Variants of an antibody Fv against a LuxR family regulatory protein

The target was a LuxR family regulatory protein from Mycobacteriales: MSTTLNHLLHRPHAPRPRITAATAALQAPVARPALIRPTLSAREIEVLLRWLHCDSKSAVAADMYLSLGTVNTHLARIRAKYAQVGRAAPTKAALVARAVQDGLISIDEL

The starting Fv, numbered sequentially along each chain, was: VH: QVQLVQSGAEVKKPGASVKVSCKAFGYTFTSSIIHWVRQAPGQGLEWVGWIRPSTGDTNYAQKFQGRVTMTRDTSISTAYMELSRLRSDDTAVYYCARNDGTPPPSAIWGQGTMVTVSS VL: DIQMTQSPSSVSASVGDRVTIACRASESVGNVLNWYQQRPGKAPQLLIYAASNLQSGVPSRFSGSGSGTDFTLTINSLQPEDFATYYCQQLFSDPITFGGGTKLEIK

Folding the sequences together gives this model.
Amino acid sequence: MSTTLNHLLHRPHAPRPRITAATAALQAPVARPALIRPTLSAREIEVLLRWLHCDSKSAVAADMYLSLGTVNTHLARIRAKYAQVGRAAPTKAALVARAVQDGLISIDEL
Amino acid sequence: QVQLVQSGAEVKKPGASVKVSCKAFGYTFTSSIIHWVRQAPGQGLEWVGWIRPSTGDTNYAQKFQGRVTMTRDTSISTAYMELSRLRSDDTAVYYCARNDGTPPPSAIWGQGTMVTVSS
Amino acid sequence: DIQMTQSPSSVSASVGDRVTIACRASESVGNVLNWYQQRPGKAPQLLIYAASNLQSGVPSRFSGSGSGTDFTLTINSLQPEDFATYYCQQLFSDPITFGGGTKLEIK
């Protein structure tokens, strides 16, 4: 039996339903609301993944042959798209969490 | 060394479906997005959409929403594009292409698959 | 959607000539623009990435310039193998879009 683990962060004022994390017990698969994944462009995904593996935006820009302004524009769009689906990611750590949740990277790759 | 090899030409009647395959060689299939681009005879290039093989995520051009399905089988490093409810203006060469996002980019295109839709 | 307008749609030129092809985006794409060459019956091949960078193996007679909305591909001293169709492509946002193409014909 395959159990898909979906965690919805419940903020005190959020109207959204909350799904309890699956336990190790023999429970029927819990149907969890899938995390809404933003529709990122091909380029946004590339910039995101490169930035998650770099120490600075300047390194991303140099590595991808982009201006720093272009890198910042893509990162701002990525953050806005996550916010639009209720999954705001204001820090790099939050973006790492979103990328792992969405299967764009695995924790082992970090 | 790195290449994308596509399935052979197809002739279809209006209303049918076609499924084109794109097999990857010489790189880690799950590391790059695969784009699908078509070209009608004597015409320019038109983006159909992309698939991310690692996640199965897709994004389709609005024109193809509801008629195109992109899938992949990571066990055989193969991407697929299926186009349904074919009509004569779907006659085109269909390309798969990958861009690995690393500088300098390795933009590799398949050889193309001619799909002819005629009654 | 970002529309890419290429001009001219065709050009007739002789070996040794200098040719300039223009590409304009309907909104800024930064430097996220590629140029492709397509010979008849072949898949497109990347010439220029990030507006101005030559792909490996591309002769130095090719150059790209521009940023934002206005881009140029220049071919200095045309060779017989350069007679093909050229496309610009923006990758800044989805949907990815191409220019209409410029067919370069031998005079």

All structures and outcomes here were computed rather than measured, so every statement about binding is a prediction drawn from a modeled interface.

1. The first candidate carried heavy Thr55Asn/Asp100His. Thr55, in CDR-H2, rested against target Gly103 and Leu104, while Asp100, in CDR-H3, had no consistent contact with the target. Predicted binding was greatly improved, and this candidate became the working design. Asn55 formed a hydrogen bond to the backbone of target Gly103, His100 found no steady partner, and light Asn31 lost its packing against target Leu66. An amide is well suited to exposed loop backbone, but the gain could not be assigned to either edit alone.

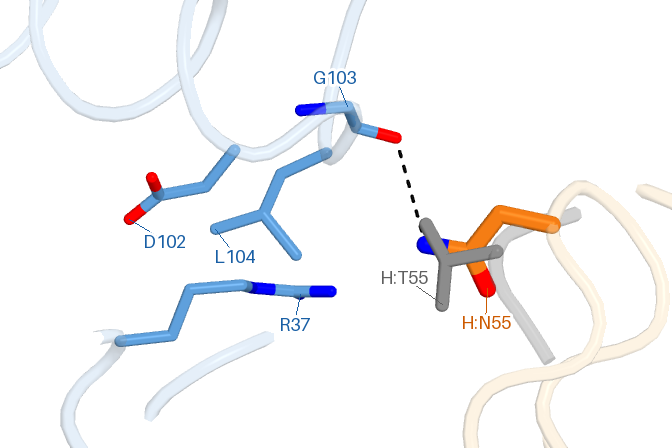
Heavy Thr55Asn near target Arg37, Gly103 and Leu104, with the old side chain in gray, the new one in orange and target residues in blue. Each close-up shows one of several predicted models, with close polar atoms joined by dashes; the text counts only contacts that most of the models share.

2. Light Asn31Val replaced a CDR-L1 residue that hydrogen bonded to the backbone of target Tyr65. The candidate ranked far worse than the working design. It could not be placed reliably on the target, so its contacts were unknown. Valine has no polar side-chain atoms, and the loss of hydrogen bonding to this target loop was a plausible cause.

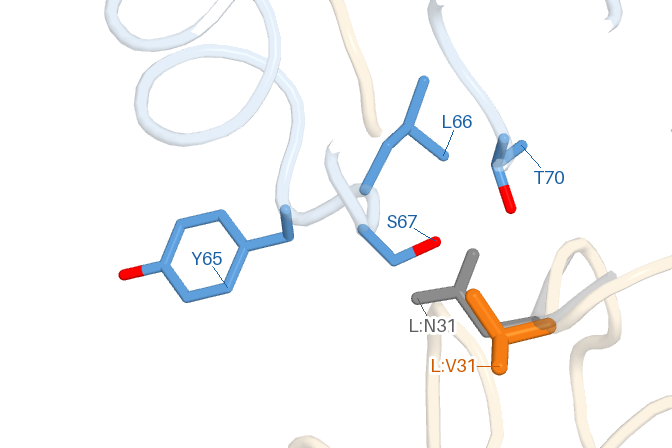
Light Asn31Val, overlaid on the earlier design's pose, beside target Tyr65, Leu66, Ser67 and Thr70.

3. Light Gly30Leu added a side chain in CDR-L1 where glycine only grazed target Thr70. Predicted affinity was lower, and glycine was kept. Leu30 lay against Thr70 and Thr73 on a target helix, but hydrogen bonds were lost between light Asn31 and the target Tyr65 backbone, and between the light Phe92 backbone and target His74. The added bulk seemed to cost more in nearby polar contacts than it gained in packing.

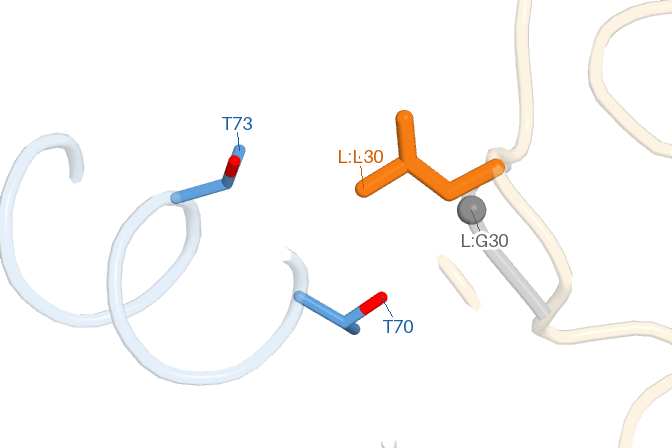
Light Gly30Leu beside target Thr70 and Thr73.

4. Light Asn31Ala shortened the residue that bonded to the backbone of target Tyr65. This candidate was predicted to bind far worse, and no dependable model of its complex emerged. Since alanine is unlikely to crowd its neighbors, the result pointed to the missing polar group rather than to a clash.

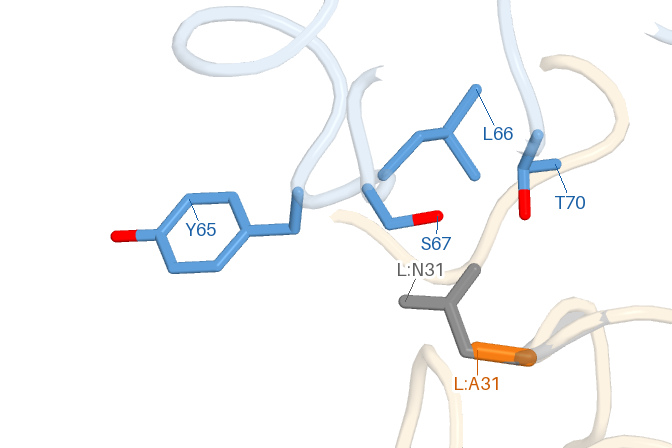
Light Asn31Ala, overlaid on the earlier design's pose, beside target Tyr65, Leu66, Ser67 and Thr70.

5. Heavy Asp57Ile changed the CDR-H2 residue that formed a salt bridge with target Arg37. Predicted binding was sharply reduced. The position of the Fv became uncertain, leaving no new contacts to interpret. A hydrocarbon side chain cannot balance the charge of an arginine, which probably accounted for the loss.

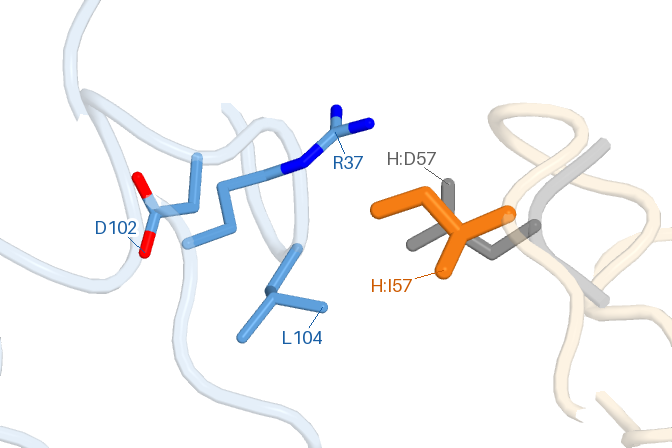
Heavy Asp57Ile near target Arg37, Asp102 and Leu104.

6. Heavy Gly101Ser altered a CDR-H3 residue in marginal contact with target Arg43, Glu46, Asp63 and Met64. Predicted binding was essentially unchanged, and the edit was not carried forward. Ser101 did make a hydrogen bond to target Glu46. Its benefit may have been offset by the cost of stripping water from the polar groups or of restricting the loop's backbone.

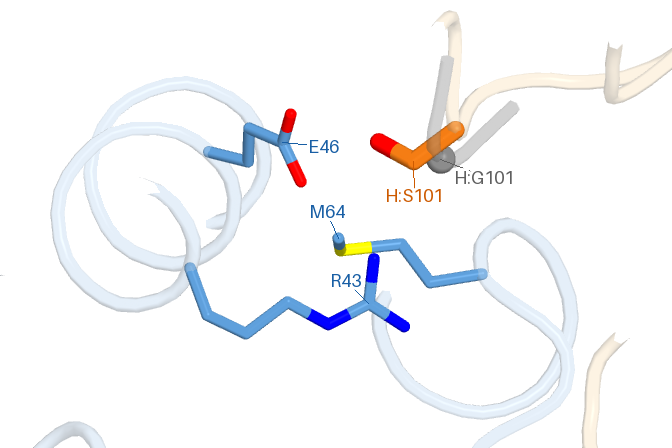
Heavy Gly101Ser among target Arg43, Glu46 and Met64.

7. Light Asn31Tyr put an aromatic ring in place of the amide at the hydrogen bond to the target Tyr65 backbone. The candidate ranked far worse, with no trustworthy binding geometry. Tyrosine can form hydrogen bonds, but its hydroxyl sits at the far end of a large, rigid ring and was probably poorly placed for this loop.

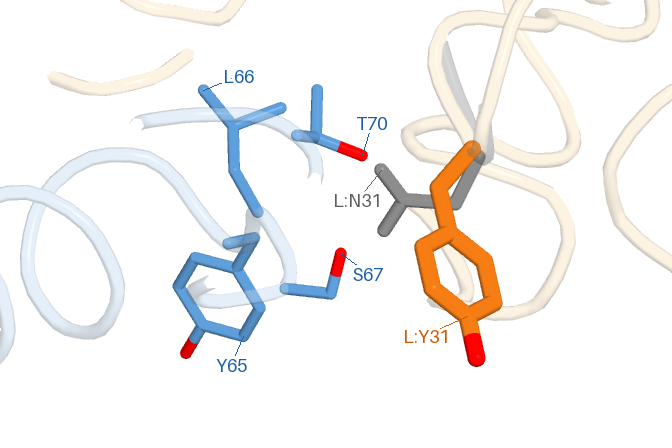
Light Asn31Tyr, overlaid on the earlier design's pose, beside target Tyr65, Leu66, Ser67 and Thr70.

8. Heavy Asp57Asn exchanged the carboxylate paired with target Arg37 for an amide of nearly the same shape. Predicted affinity was much lower. Asn57 still reached the arginine, but through a hydrogen bond in place of the salt bridge. Together with the isoleucine result, this suggested that the position needed the negative charge itself.

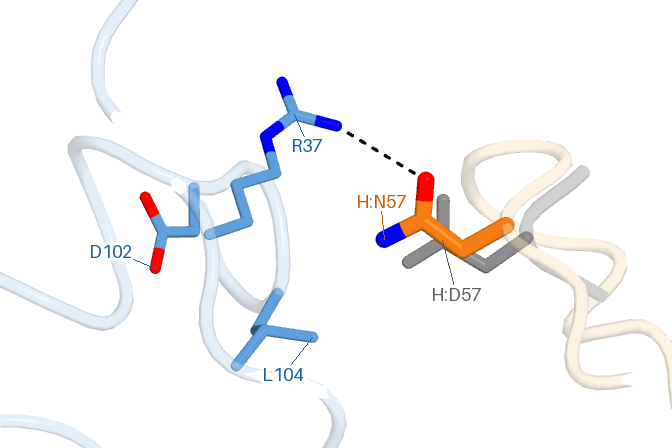
Heavy Asp57Asn near target Arg37, Asp102 and Leu104.

9. Light Asn31Glu placed a longer, acidic side chain where asparagine bonded to the backbone of target Tyr65. The candidate was predicted to bind better and became the working design. Glu31 lay along target Leu66 and Ser67, hydrogen bonding to the Ser67 backbone and to Thr70. Elsewhere, heavy Asn99 gained a hydrogen bond to target Glu46. The bond to Tyr65 was therefore replaceable, and the flexible glutamate apparently reached better partners where the target loop enters a helix.

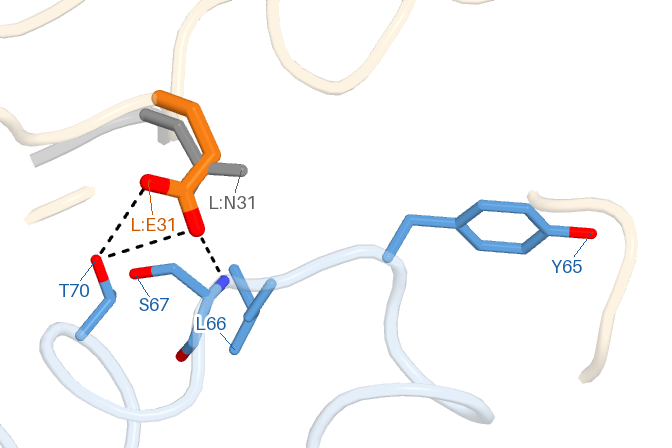
Light Asn31Glu beside target Tyr65, Leu66, Ser67 and Thr70.

10. The next candidate combined light Glu31Leu/Asp94Thr. Glu31 engaged target Leu66, Ser67 and Thr70, while Asp94, in CDR-L3, sat against target Ser41 and hydrogen bonded to the Ala42 backbone. Predicted binding was greatly reduced, and the complex could not be modeled with confidence. Each edit removed a carboxylate from a hydrogen-bonding site, so either or both could have been responsible.

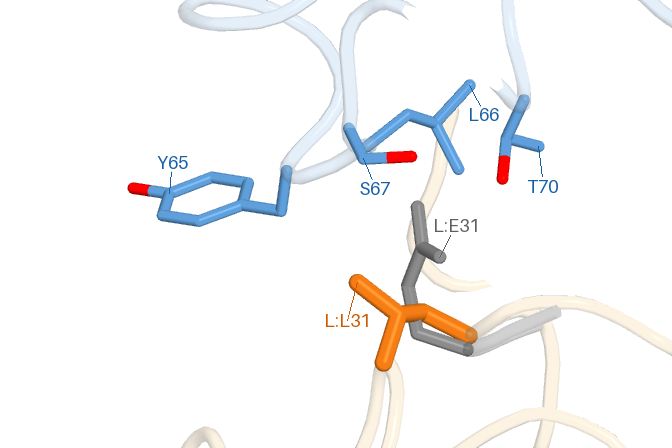
Light Glu31Leu, overlaid on the earlier design's pose, beside target Tyr65, Leu66, Ser67 and Thr70.

11. Light Val32Arg replaced a small CDR-L1 side chain that leaned against target Arg43. This candidate ranked far worse than the working design and had no well-defined placement. Arginine may have been too large for the space, and it would also have brought a positive charge close to that of target Arg43.

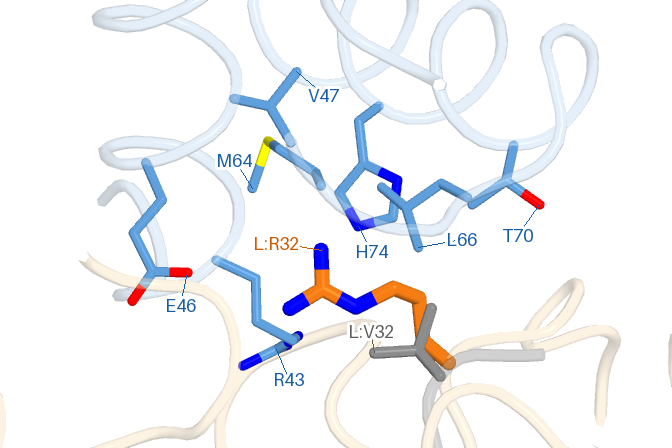
Light Val32Arg among target Arg43, Glu46, Met64, Leu66 and His74.

12. Heavy Ile33Phe enlarged a CDR-H1 residue in contact with target Ala42 and Ile45. Predicted affinity was higher, and the edit joined the working design. Phe33 kept those contacts and extended to target Glu46. Light Glu31 gained a further hydrogen bond to target Ser67, while heavy Arg52 lost its packing against target Leu104. The broad ring probably covered this face of the helix more fully than isoleucine had.

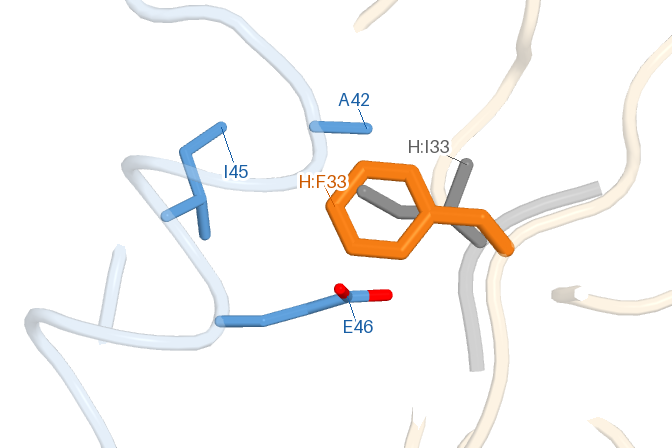
Heavy Ile33Phe beside target Ala42, Ile45 and Glu46.

13. Heavy Trp50Met changed a CDR-H2 residue that also covered target Ala42 and Ile45. The candidate was predicted to bind far worse. Met50 touched target Ser41 and Ala42 but no longer Ile45. Hydrogen bonds were lost from heavy Asn55 to the target Gly103 backbone, from light Glu31 to target Ser67, and from light Asp94 to the target Ala42 backbone. New contacts of heavy Asn59, light Asn53 and the light Phe92 backbone, with target Thr39, Tyr65 and Arg77 respectively, did not compensate. Such widespread changes suggested that the rigid indole helped seat both chains.

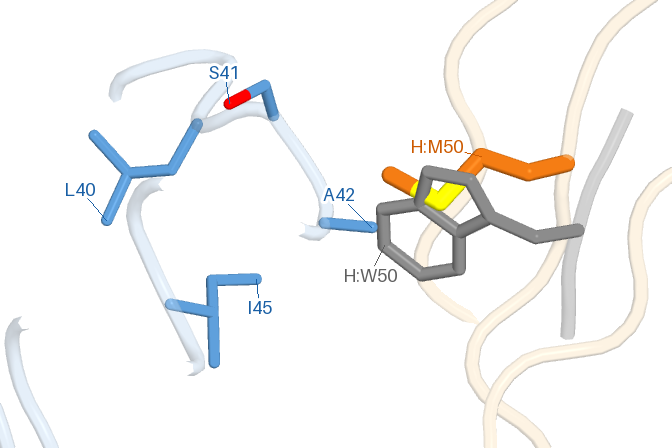
Heavy Trp50Met beside target Leu40, Ser41, Ala42 and Ile45.

14. Light Glu31Leu was then made alone, at a residue that packed along target Leu66, Ser67 and Thr70 and hydrogen bonded to the serine and threonine. Predicted binding was strongly reduced, and the modeled arrangement was unreliable. Leucine offers comparable bulk without hydrogen-bond acceptors, so packing alone appeared insufficient here.

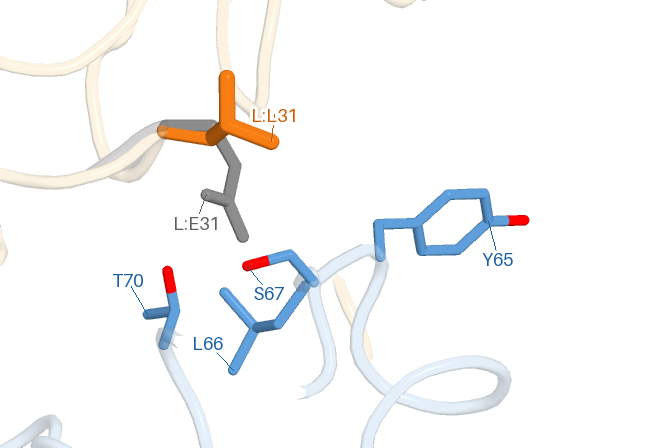
Light Glu31Leu, overlaid on the earlier design's pose, near target Tyr65, Leu66, Ser67 and Thr70.

15. Light Asp94Thr, also made alone, changed the residue that met target Ser41 and the backbone of Ala42. It ranked far worse, with no credible placement on the target. Each edit of candidate 10 was thus unfavorable by itself in the current working design. Threonine's shorter, neutral side chain probably could not stand in for a carboxylate at the start of a helix, where exposed backbone NH groups favor acidic partners.

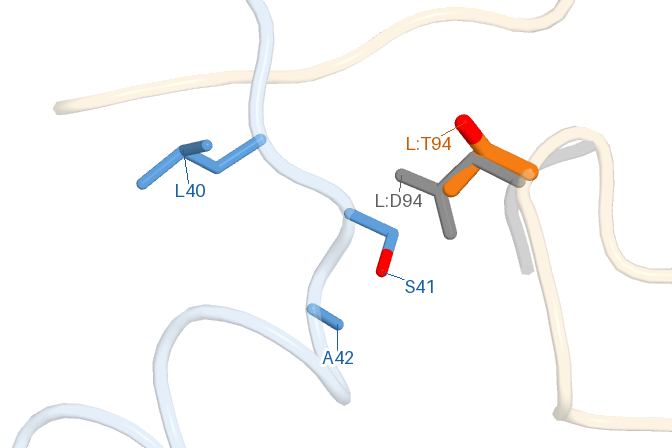
Light Asp94Thr, overlaid on the earlier design's pose, beside target Leu40, Ser41 and Ala42.

16. Light Ala50Gln/Asp94Leu altered a CDR-L2 alanine lying against target Tyr65 and the aspartate at target Ser41 and Ala42. Predicted affinity was much lower, and the model was too uncertain to show new contacts. Leucine's inability to hydrogen bond fitted the previous result, but crowding by glutamine was also possible, and the effects could not be separated.

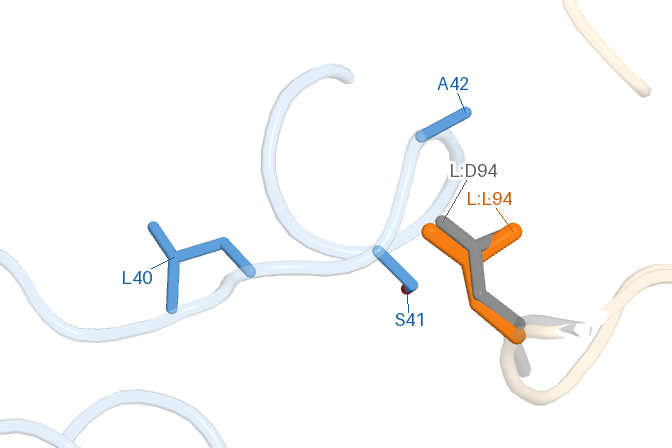
Light Asp94Leu, overlaid on the earlier design's pose, beside target Leu40, Ser41 and Ala42.

17. Heavy Asn59Glu/light Glu31Thr edited both chains. Heavy Asn59, in CDR-H2, only brushed target Thr39, whereas light Glu31 held target Leu66, Ser67 and Thr70. The candidate was predicted to bind far worse. The Fv shifted on the target, with heavy Glu59 skimming target Thr39, Leu40 and Ser41, and light Thr31 making only faint contact with target Tyr65 and Leu66. Threonine was probably too short to keep glutamate's hydrogen bonds, although the heavy-chain edit may also have contributed.

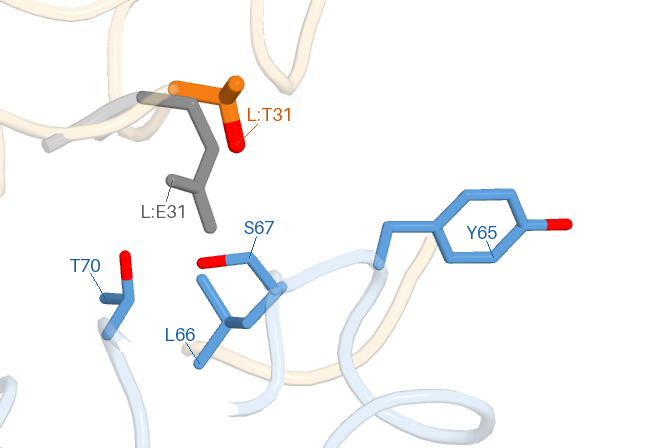
Light Glu31Thr near target Tyr65, Leu66, Ser67 and Thr70.

The best design overall was candidate 12, carrying heavy Ile33Phe/Thr55Asn/Asp100His and light Asn31Glu. It ranked far better than the starting Fv, and its interface was predicted with confidence.

Its sequence was: VH: QVQLVQSGAEVKKPGASVKVSCKAFGYTFTSSFIHWVRQAPGQGLEWVGWIRPSNGDTNYAQKFQGRVTMTRDTSISTAYMELSRLRSDDTAVYYCARNHGTPPPSAIWGQGTMVTVSS VL: DIQMTQSPSSVSASVGDRVTIACRASESVGEVLNWYQQRPGKAPQLLIYAASNLQSGVPSRFSGSGSGTDFTLTINSLQPEDFATYYCQQLFSDPITFGGGTKLEIK

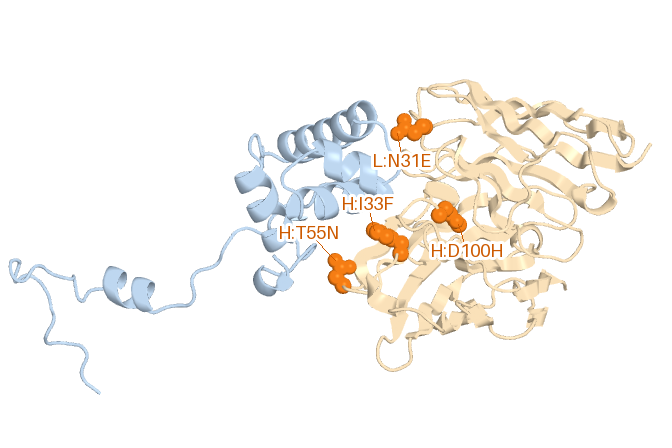
The whole final complex, with the target in pale blue, the Fv in pale orange and the side chains that differ from the start as orange spheres.

Against this target, the predictions favored aromatic packing on a helix, supported by well-placed acidic groups. Heavy Phe33 and Trp50 covered target Ala42 and Ile45, and at both positions the ring ranked above the nonaromatic alternative. Heavy Asp57 paired with target Arg37, light Glu31 reached target Ser67 and Thr70, and light Asp94 bonded to the target Ala42 backbone. A compact valine at light position 32 suited the space beside target Arg43.

Other contacts completed the modeled interface, although their side-chain preferences were not tested individually. Heavy Asn55 and Arg52 bonded to the backbone of target Gly103 and Leu104, respectively. Heavy Pro103 and Pro105 joined light Tyr49 and Ala50 around target Tyr65, and light Phe92 lay against target Thr73, His74 and Arg77.

The predictions disfavored neutral replacements for the acids at heavy 57, light 31 and light 94, even an amide in the first two cases. They also weighed against methionine at heavy 50, arginine at light 32 and leucine at light 30. An added contact did not by itself raise predicted affinity, particularly when it came at the expense of existing hydrogen bonds.